# Sequence Variation at the Interface of a Glycosylase Minibinder

The target is a DNA-deoxyinosine glycosylase from Alphaproteobacteria, possibly a single domain of the full protein. Its site comprises a β-strand available for backbone pairing, largely nonpolar helical surfaces on either side, and loops bearing polar and basic residues.

Target sequence: MSAASRASHFPPVVDASTRLLILGSLPGDASLKVAQYYAHPQNAFWRLVSGVLGEPLADQPYEARLQRLKARGVGLWDVIASAERSGSLDAAIRLPVHADLPGLIRSLPNLRAVAFNGGKAAGLF

Starting minibinder, 86 residues: MARRRRRRSSGELIELLFDLAALGDDDDSYSNEIYIVDLDDGLVRKRLALPDGRSLERTYRAENLEEAAEVVQEVAAEFRREKERL

Predicted structure:
Amino acid sequence: MSAASRASHFPPVVDASTRLLILGSLPGDASLKVAQYYAHPQNAFWRLVSGVLGEPLADQPYEARLQRLKARGVGLWDVIASAERSGSLDAAIRLPVHADLPGLIRSLPNLRAVAFNGGKAAGLF
Amino acid sequence: MARRRRRRSSGELIELLFDLAALGDDDDSYSNEIYIVDLDDGLVRKRLALPDGRSLERTYRAENLEEAAEVVQEVAAEFRREKERL
């Protein structure tokens, strides 16, 4: 058993115009390594969101993707602020510190919906 | 002549979120499910995409954010228990 390491989530990608907040549980190792949401090569997030919004986000630099999401009223965050984890699996998450999701939700005047991407994110809400 | 809307309505955005039901969480063992809490009408929707292309969907009503959080947690706990029985 390797020693557990502590991972921290990323800052929320939101602004006053955010209408939909998409929440994961805790970034995986690929995402943490490059400090980018949904960076694992097998994760279809950017491709599917590109189709949903009708914009070629997956072909753009990461920061441009974030700006386009915010312009379309879409925000990103994770429900776990930090935790210990061996490897990348959600089942290995220990000692979680939860993000202040109720506070963020109350601070967004135009928020209309929150989507939990995955059962772990929903269970930890 | 193609006409493109620059901004979708709230209802269209919510429906498009269900297209995200096939997204995986980075580390979630149930990568084919999504929960949507609609803050305007209080609906909590859960969708689980199945390998055969069908989806299972349940809808619940909550009157405020605190009740919605309770519904989401209860549904997630029930689903986890159902998976453990299978």
């Amino acid at each position: 058993m390797s020693a557990a390491s502590r991972a921290s989530h990323f800052p929320p990608v939101v602004d006053a115009s955010t209408r939909l907040l998409i929440l994961g549980s805790l970034p995986g190792d690929a995402s943490l390594k490059v400090a980018q949401y949904y960076a694992h090569p097998q994760n279809a997030f950017w491709r599917l969101v590109s189709g949903v919004l009708g914009e070629p986000l997956a072909d753009q630099p990461y920061e441009a993707r974030l700006q386009r999401l915010k312009a379309r009223g879409v925000g990103l965050w994770d429900v776990i602020a930090s935790a210990e984890r061996s490897g990348s699996l959600d089942a290995a998450i220990r000692l979680p510190v939860h993000a202040d999701l109720p506070g963020l939700i109350r601070s967004l005047p135009n928020l209309r919906a929150v989507a939990f991407n995955g059962g772990k994110a929903a269970g930890l809400f | 002549m193609a006409r493109r809307r620059r901004r979708r309505s709230s209802g269209e955005l919510i429906e498009l979120l269900f297209d995200l039901a096939a997204l995986g969480d980075d580390d979630d063992s149930y990568s084919n499910e999504i929960y949507i809490v609609d803050l305007d009408d209080g609906l909590v929707r859960k969708r689980l995409a199945l390998p055969d292309g069908r989806s299972l969907e349940r809808t619940y009503r909550a009157e405020n954010l605190e009740e919605a959080a309770e519904v989401v947690q209860e549904v997630a706990a029930e689903f986890r228990r159902e998976k453990e029985r299978l």

All structures and binding effects described here are computed predictions rather than measurements.

Initially, the binder's first strand pairs with target V114, F116 and G118. Its first helix lies against target L20, L48 and V52, and its second against target F116, A122 and F125. Each variant is compared with the parent sequence, meaning the best design up to that point. Residues belong to the binder unless assigned to the target.

## 1. Y35I

Per the model, Y35I probably leaves recognition of the target intact. Like tyrosine, isoleucine at this strand position pairs with the backbone of target F116 and touches target F116 and A122, although the pose shifts. An aromatic ring therefore seems dispensable in this background. The starting design remains the parent sequence.

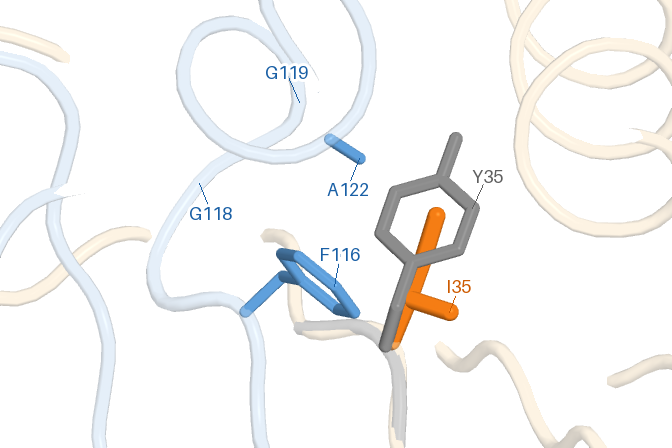
Y35I beside target F116, G118, G119 and A122, with the old side chain gray, the new one orange and target residues blue. These views use one predicted model apiece and draw its polar contacts as dashes; the text follows the consensus of the predictions, so the two can differ.

## 2. L13S

The sequence containing L13S is predicted to bind much more tightly. Leucine in the first helix rests against target L20, whereas serine only grazes target R19. The binder shifts, bringing Y30 against target H40 and N43 and letting N32 hydrogen-bond to target N43, while D40 loses its salt bridge to target R112. The gain plausibly comes from this repositioning more than from serine itself. L13S is carried forward.

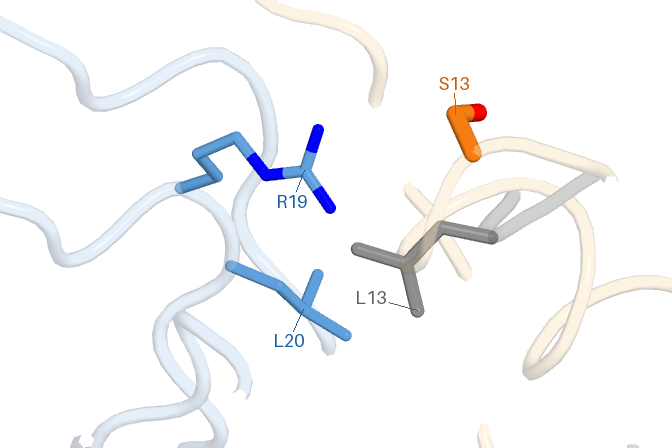
L13S near target R19 and L20.

## 3. S29P

Computationally, the binder carrying S29P binds very unfavorably compared with the parent sequence. Neither residue at this loop position steadily touches the target, but the new contacts of Y30 and N32 with target H40 and N43 disappear. Proline restricts backbone geometry and, in this background, may hold its neighbors out of place. S29 is retained.

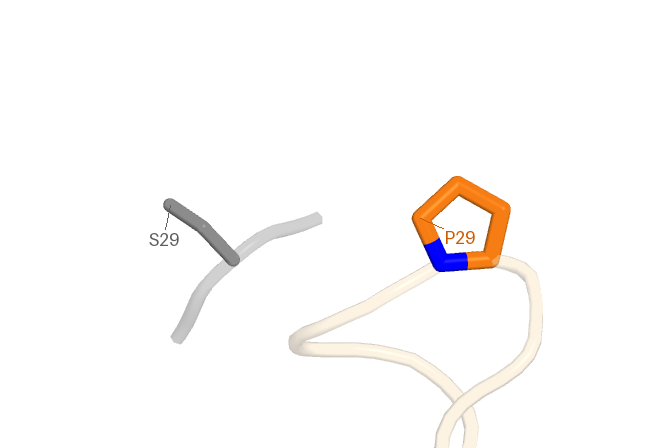
S29P, with the old binder laid onto the new pose and no target residue close enough to draw.

## 4. V72I

Per the model, V72I probably impairs recognition of the target. Both side chains reach from the second helix to target F116 and A122, but the pose shifts. D25 gains hydrogen bonds to target S25 and N43, while Y30 and N32 lose contacts with the target's H40–N43 loop. The extra methylene may be hard to accommodate, and valine stays.

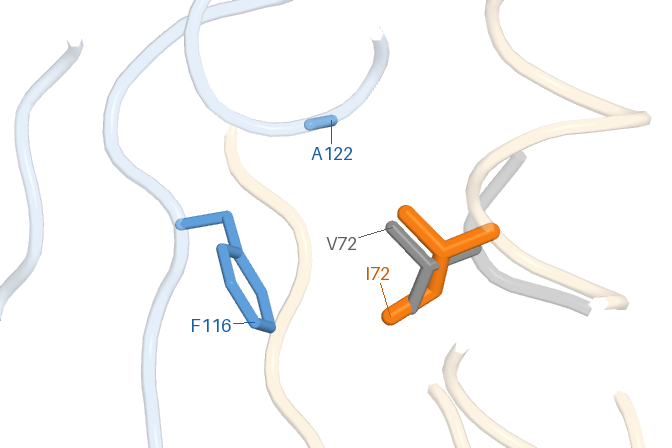
V72I against target F116 and A122, with the old binder laid onto the new pose.

## 5. D25G

The sequence containing D25G is expected to bind more loosely. The loop aspartate only brushes target A44 and R47, and glycine has no persistent partner. N32 loses contact with target N117, although D40 regains its salt bridge to target R112. Greater loop flexibility is a possible cost. The mutation is discarded.

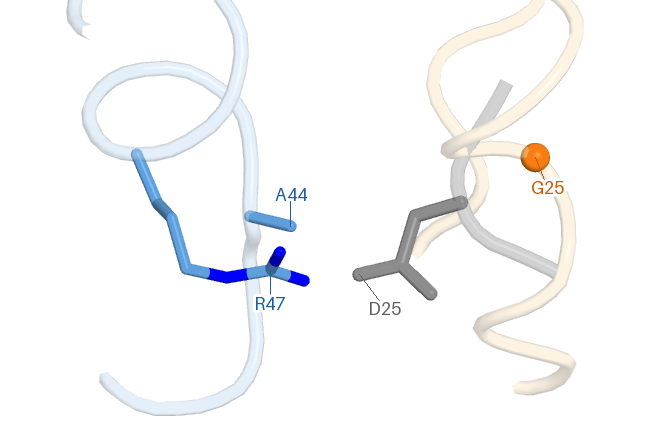
D25G near target A44 and R47.

## 6. S10D, S13L and L16R

Computationally, the binder carrying S10D, S13L and L16R binds favorably compared with the parent sequence. All three lie in the first helix, where positions 10 and 16 previously lack steady contacts. D10 forms salt bridges with target R19 and R112, and the restored L13 meets target L20 and V74. R16 hydrogen-bonds to the backbone of target G51 and V52, near a helix end where carbonyl groups can suit arginine.

Charge pairing and nonpolar burial may both contribute, but no mutation is isolated. All three enter the parent sequence, so serine at position 13 is not essential to a favorable prediction.

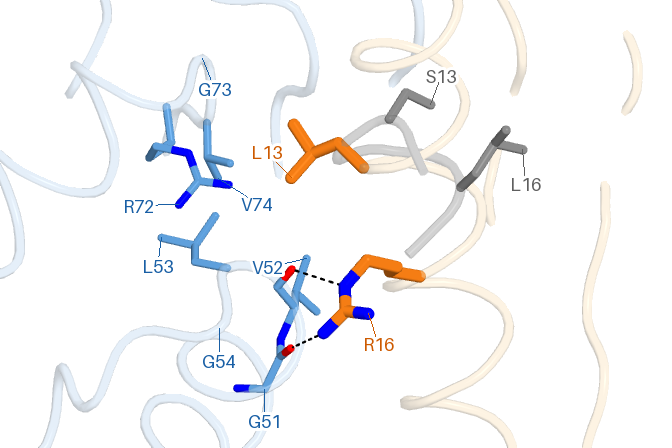
S13L and L16R near target G51–G54 and R72–V74, with the old binder laid onto the new pose.

## 7. L39D

Per the model, L39D probably impairs recognition severely. Just beyond the binder's first strand, leucine nestles among target L111, R112, A113 and V114. Aspartate keeps the backbone hydrogen bond and contact with target R112 but loses the rest. A carboxylate appears a poor substitute for nonpolar bulk here, even beside an arginine. L39 is kept.

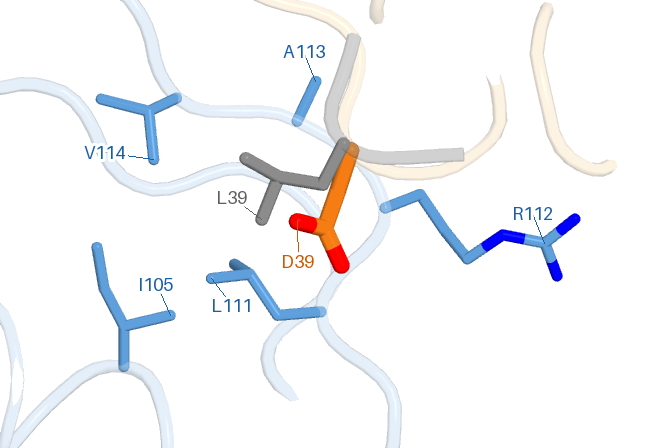
L39D beside target I105 and L111–V114.

## 8. L39S

The sequence containing L39S is predicted to bind far more loosely. No reliable bound arrangement emerges, so serine's contacts cannot be described. Since a small neutral residue also fares badly, the loss of leucine's packing against target L111–V114 is a likelier common cause than charge alone. The parent sequence is unchanged.

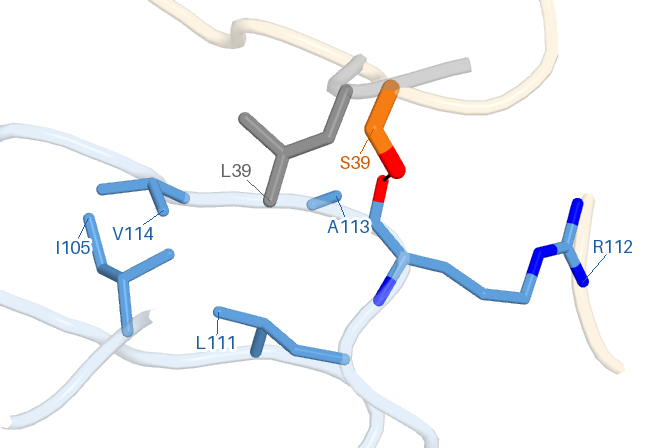
L39S with target I105 and L111–V114.

## 9. L20A, L39F and Q73R

Computationally, the binder carrying L20A, L39F and Q73R binds much less favorably than the parent sequence. In the first helix, A20 touches target L48 in place of G51 and V52. F39 preserves leucine's contacts and adds target I105, while R73 in the second helix trades contact with target A122 for a hydrogen bond to the backbone of target F125.

Elsewhere, L17 and A21 leave target L48, and D10 loses its salt bridge to target R112. A less well seated first helix could explain the result, but the effects cannot be separated. None of the mutations is kept.

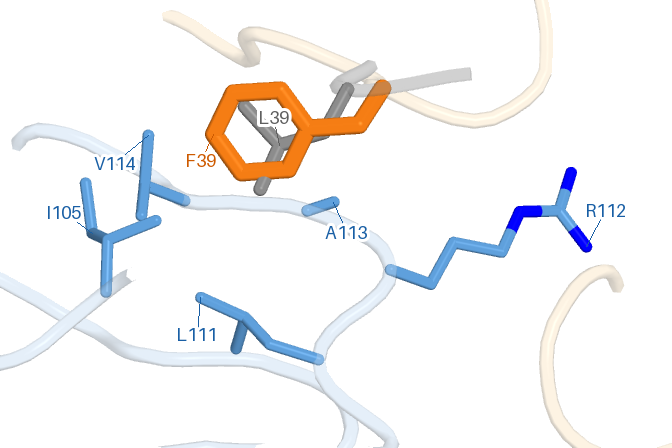
L39F beside target I105 and L111–V114.

## 10. D10N, I14A and D40E

Per the model, combining D10N, I14A and D40E probably impairs recognition. Neutral N10 still touches target R112 but forfeits the salt bridges of aspartate. A14 scarcely reaches target A113, against which isoleucine sits, and the longer E40 loses its loop's salt bridge to target R112. Weaker charge pairing, reduced burial or both may be responsible. The variant is set aside.

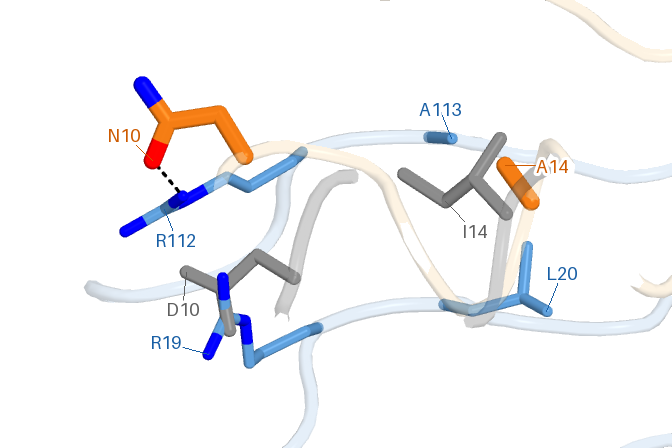
D10N and I14A near target R19, L20, R112 and A113.

## 11. L17W, A21I and E66N

The sequence containing L17W, A21I and E66N is expected to bind much more loosely. In the first helix, W17 keeps target V52 but exchanges target L20 and L48 for V74, and position 21 moves from target L48 to V52. Position 66 only skims target F125 either way. R16 also loses its hydrogen bond to target G51, suggesting that the added bulk displaces the helix, though no single mutation can be blamed. The parent sequence stands.

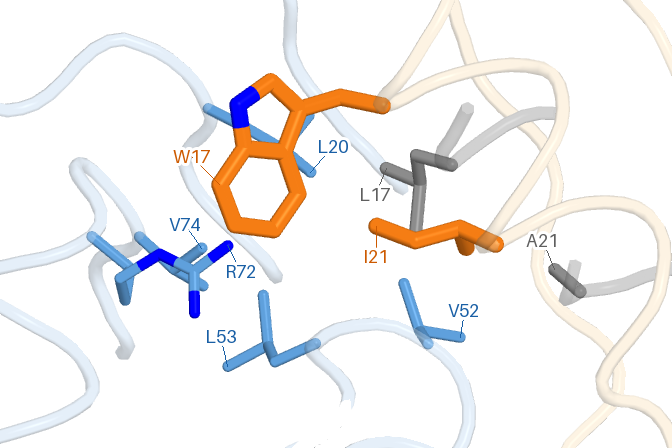
L17W and A21I near target L20, V52, L53, R72 and V74, with the old binder laid onto the new pose.

## 12. S29P

Computationally, the binder carrying S29P binds favorably compared with the current parent sequence. Position 29 again makes no steady contact, but Y30 gains a backbone hydrogen bond with target A44, N32 reaches target L48, and E33 meets target G118. Packing of A21 against target L48 and of Y35 against target F116 is lost.

The same mutation is strongly unfavorable in variant 3, which differs only at positions 10, 13 and 16. Proline's constraint thus seems useful or harmful depending on how the first helix sits. S29P is carried forward.

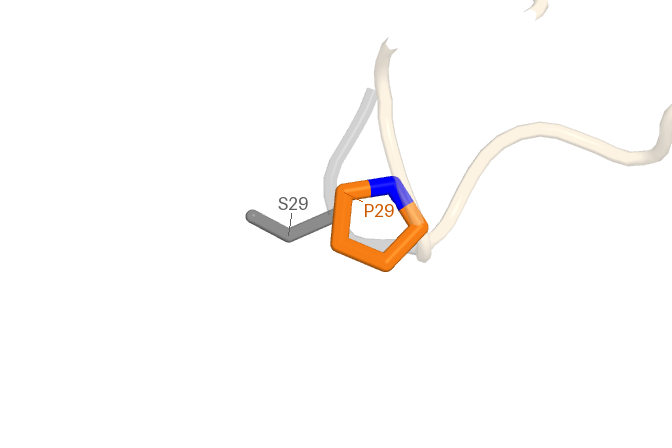
S29P, with no target residue near enough to be drawn.

## 13. D25G

Per the model, D25G probably impairs recognition of the target. Neither residue has a steady target partner, yet the contacts that Y30, N32 and E33 gain with P29 all vanish. Together with variant 5, this suggests that aspartate supports the loop's shape better than flexible glycine. D25 remains.

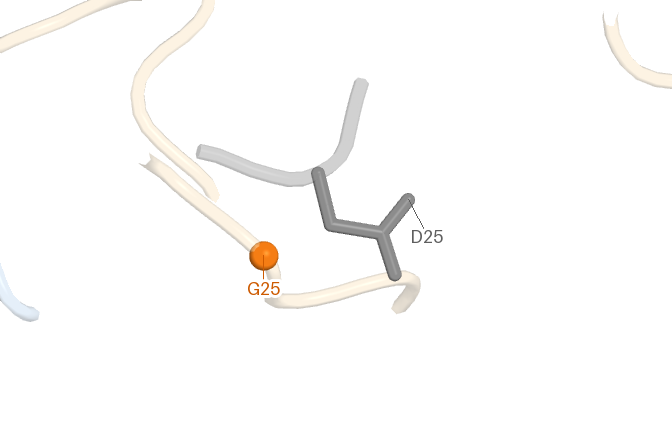
D25G, with no target residue near enough to be drawn.

## 14. L20A, V37A and Q73R

The sequence containing L20A, V37A and Q73R is predicted to bind far more loosely. A20 gives up leucine's close fit against target G51 and V52. In the strand, A37 keeps its backbone bond with target V114 but no longer reaches target F116. R73 adds a hydrogen bond to the backbone of target A122. Lost nonpolar packing is a plausible cause, though this variant cannot apportion it. None of the three is adopted.

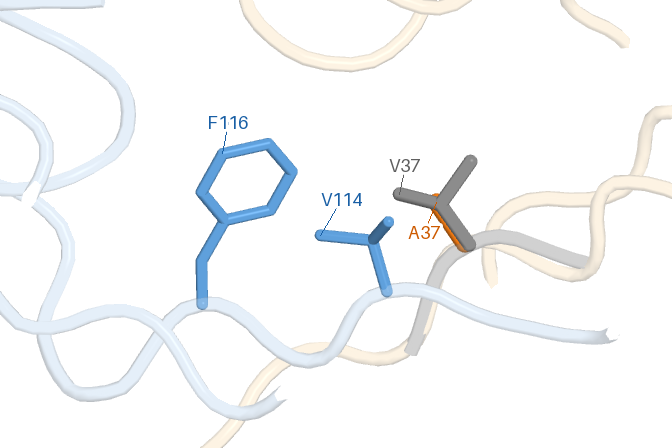
V37A, from the triple variant, beside target V114 and F116.

## 15. V37A

Computationally, the binder carrying V37A alone binds very unfavorably compared with the parent sequence. Backbone pairing with target V114 survives, but side-chain contact with target F116 is lost, as are contacts from N32 and E33 to target L48, N117 and G118. This mutation is sufficient for a large predicted penalty, probably because β-branched valine both favors strand geometry and covers the target's aromatic ring. V37 is retained.

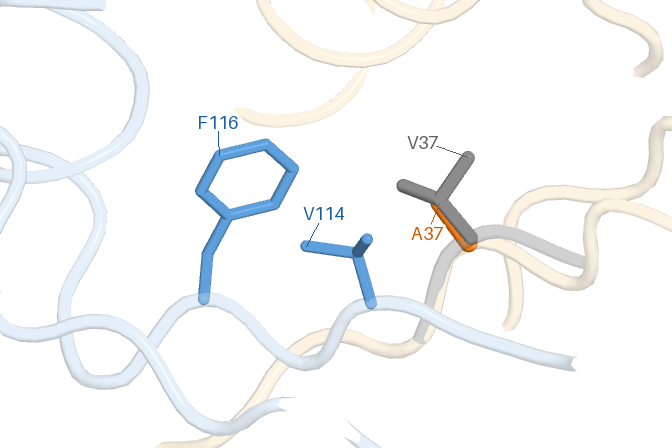
V37A beside target V114 and F116.

## 16. D25G, V37A and L39F

Per the model, D25G, V37A and L39F together probably impair recognition greatly. G25 makes only glancing contacts, A37 again loses target F116, and F39 keeps leucine's partners except target A113. Y30 also loses contacts with target N43 and A44. Since D25G and V37A are each unfavorable alone, phenylalanine's own effect is unresolved, beyond its failure to rescue them. The variant is discarded.

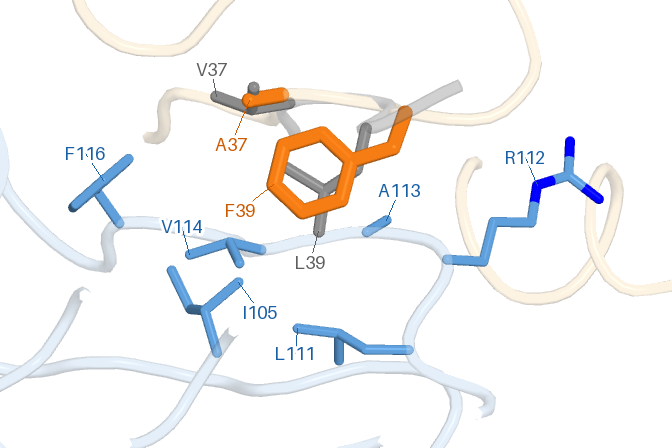
L39F and V37A near target I105, L111–V114 and F116.

## 17. A76S

The sequence containing A76S is expected to bind much more loosely. Alanine in the second helix has no steady target contact, serine just grazes target G119, and N32 loses contact with target L48. These small changes do not explain so large an effect, although serine's lower helix propensity might contribute. A76 stays.

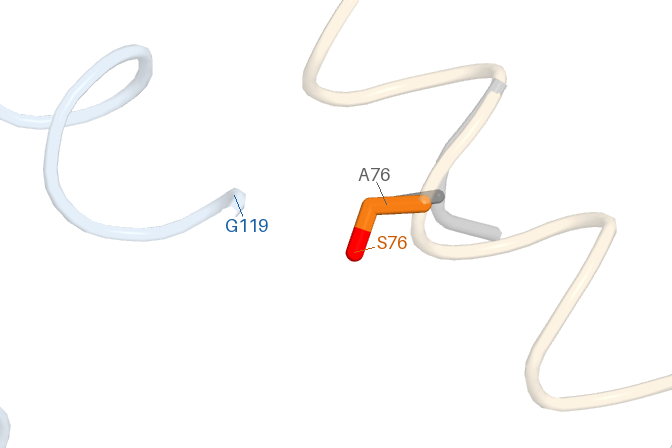
A76S near target G119.

## 18. Y35S

Computationally, the binder carrying Y35S binds far less favorably than the parent sequence. Serine preserves backbone pairing with target F116 and touches that residue instead of target G118. The pose shifts, bringing L23 to target F45 and L48 while Y30 loses its hydrogen bond to target H40. Because isoleucine is tolerated in the starting background, this position may need bulk and strand preference more than tyrosine specifically. Y35 is kept.

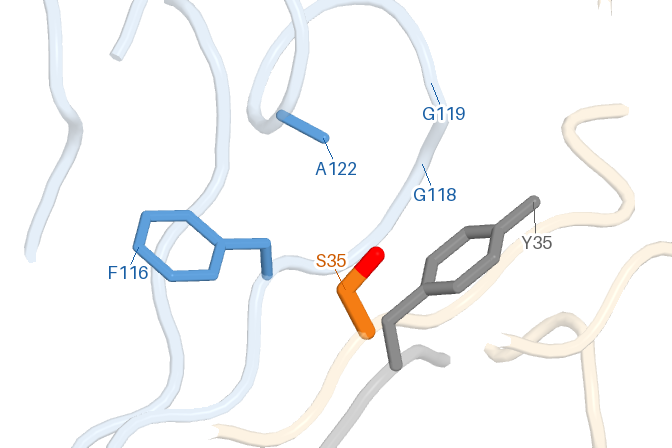
Y35S beside target F116, G118, G119 and A122.

## 19. L17I, I34V and E66Q

Per the model, the combination of L17I, I34V and E66Q probably impairs recognition severely. I17 exchanges target L48 for I22, the shorter V34 in the strand loses target N117, and Q66 in the second helix leaves target F125. The pose shifts and Y30 parts from target H40. Conservative mutations can apparently disturb the fit when combined, although their separate effects are unknown. The parent sequence is retained.

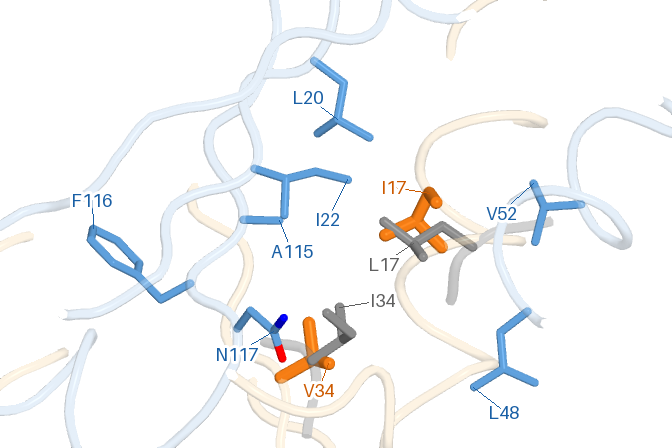
L17I and I34V among target L20, I22, L48, V52 and A115–N117.

## The Resulting Design and the Target's Preferences

The best design overall is variant 12: MARRRRRRSDGELIERLFDLAALGDDDDPYSNEIYIVDLDDGLVRKRLALPDGRSLERTYRAENLEEAAEVVQEVAAEFRREKERL

It differs from the start by S10D, L16R and S29P and is predicted to bind far better, with a confidently modeled interface.

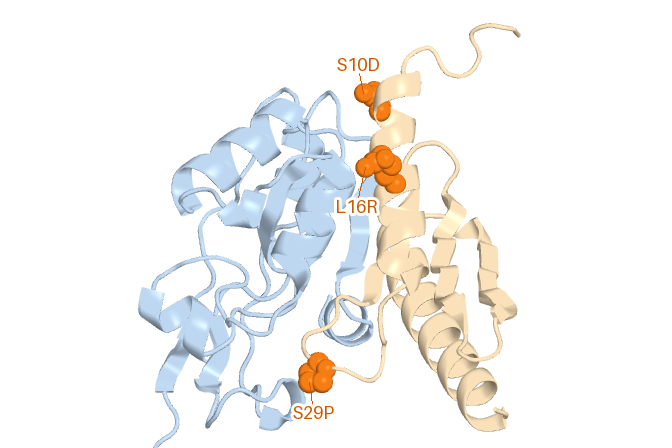
The final complex, with the target pale blue, the binder pale orange and side chains that differ from the start as orange spheres.

The predictions favor a binder strand that pairs with target V114–G118 and supports that pairing with substantial side chains. The clearest preferences are for valine at position 37 against target F116, leucine at 39 against target L111–V114, and a bulky residue at 35. Backbone bonds alone appear insufficient, since they survive in several strongly disfavored variants.

On the first helix, the favored arrangement places aliphatic L13, I14, L17 and L20 over the surface around target L20, L48 and V52. Acidic D10 and the loop residue D40 pair with target R19 and R112, and R16 reaches the backbone of target G51 and V52, though most of this evidence comes from combined mutations. On the second helix, L65, A69 and V72 cover target F116, A122 and F125, with valine preferred to isoleucine at 72 and alanine to serine at 76. In the loop before the strand, aromatic Y30 and polar N32 engage the region of target H40–F45, helped by P29 only alongside the revised first helix.

The predictions argue against small polar residues at binder positions 35 and 39, alanine at 37 and glycine at 25. They also counsel caution in changing the size or shape of side chains on the nonpolar face of the first helix.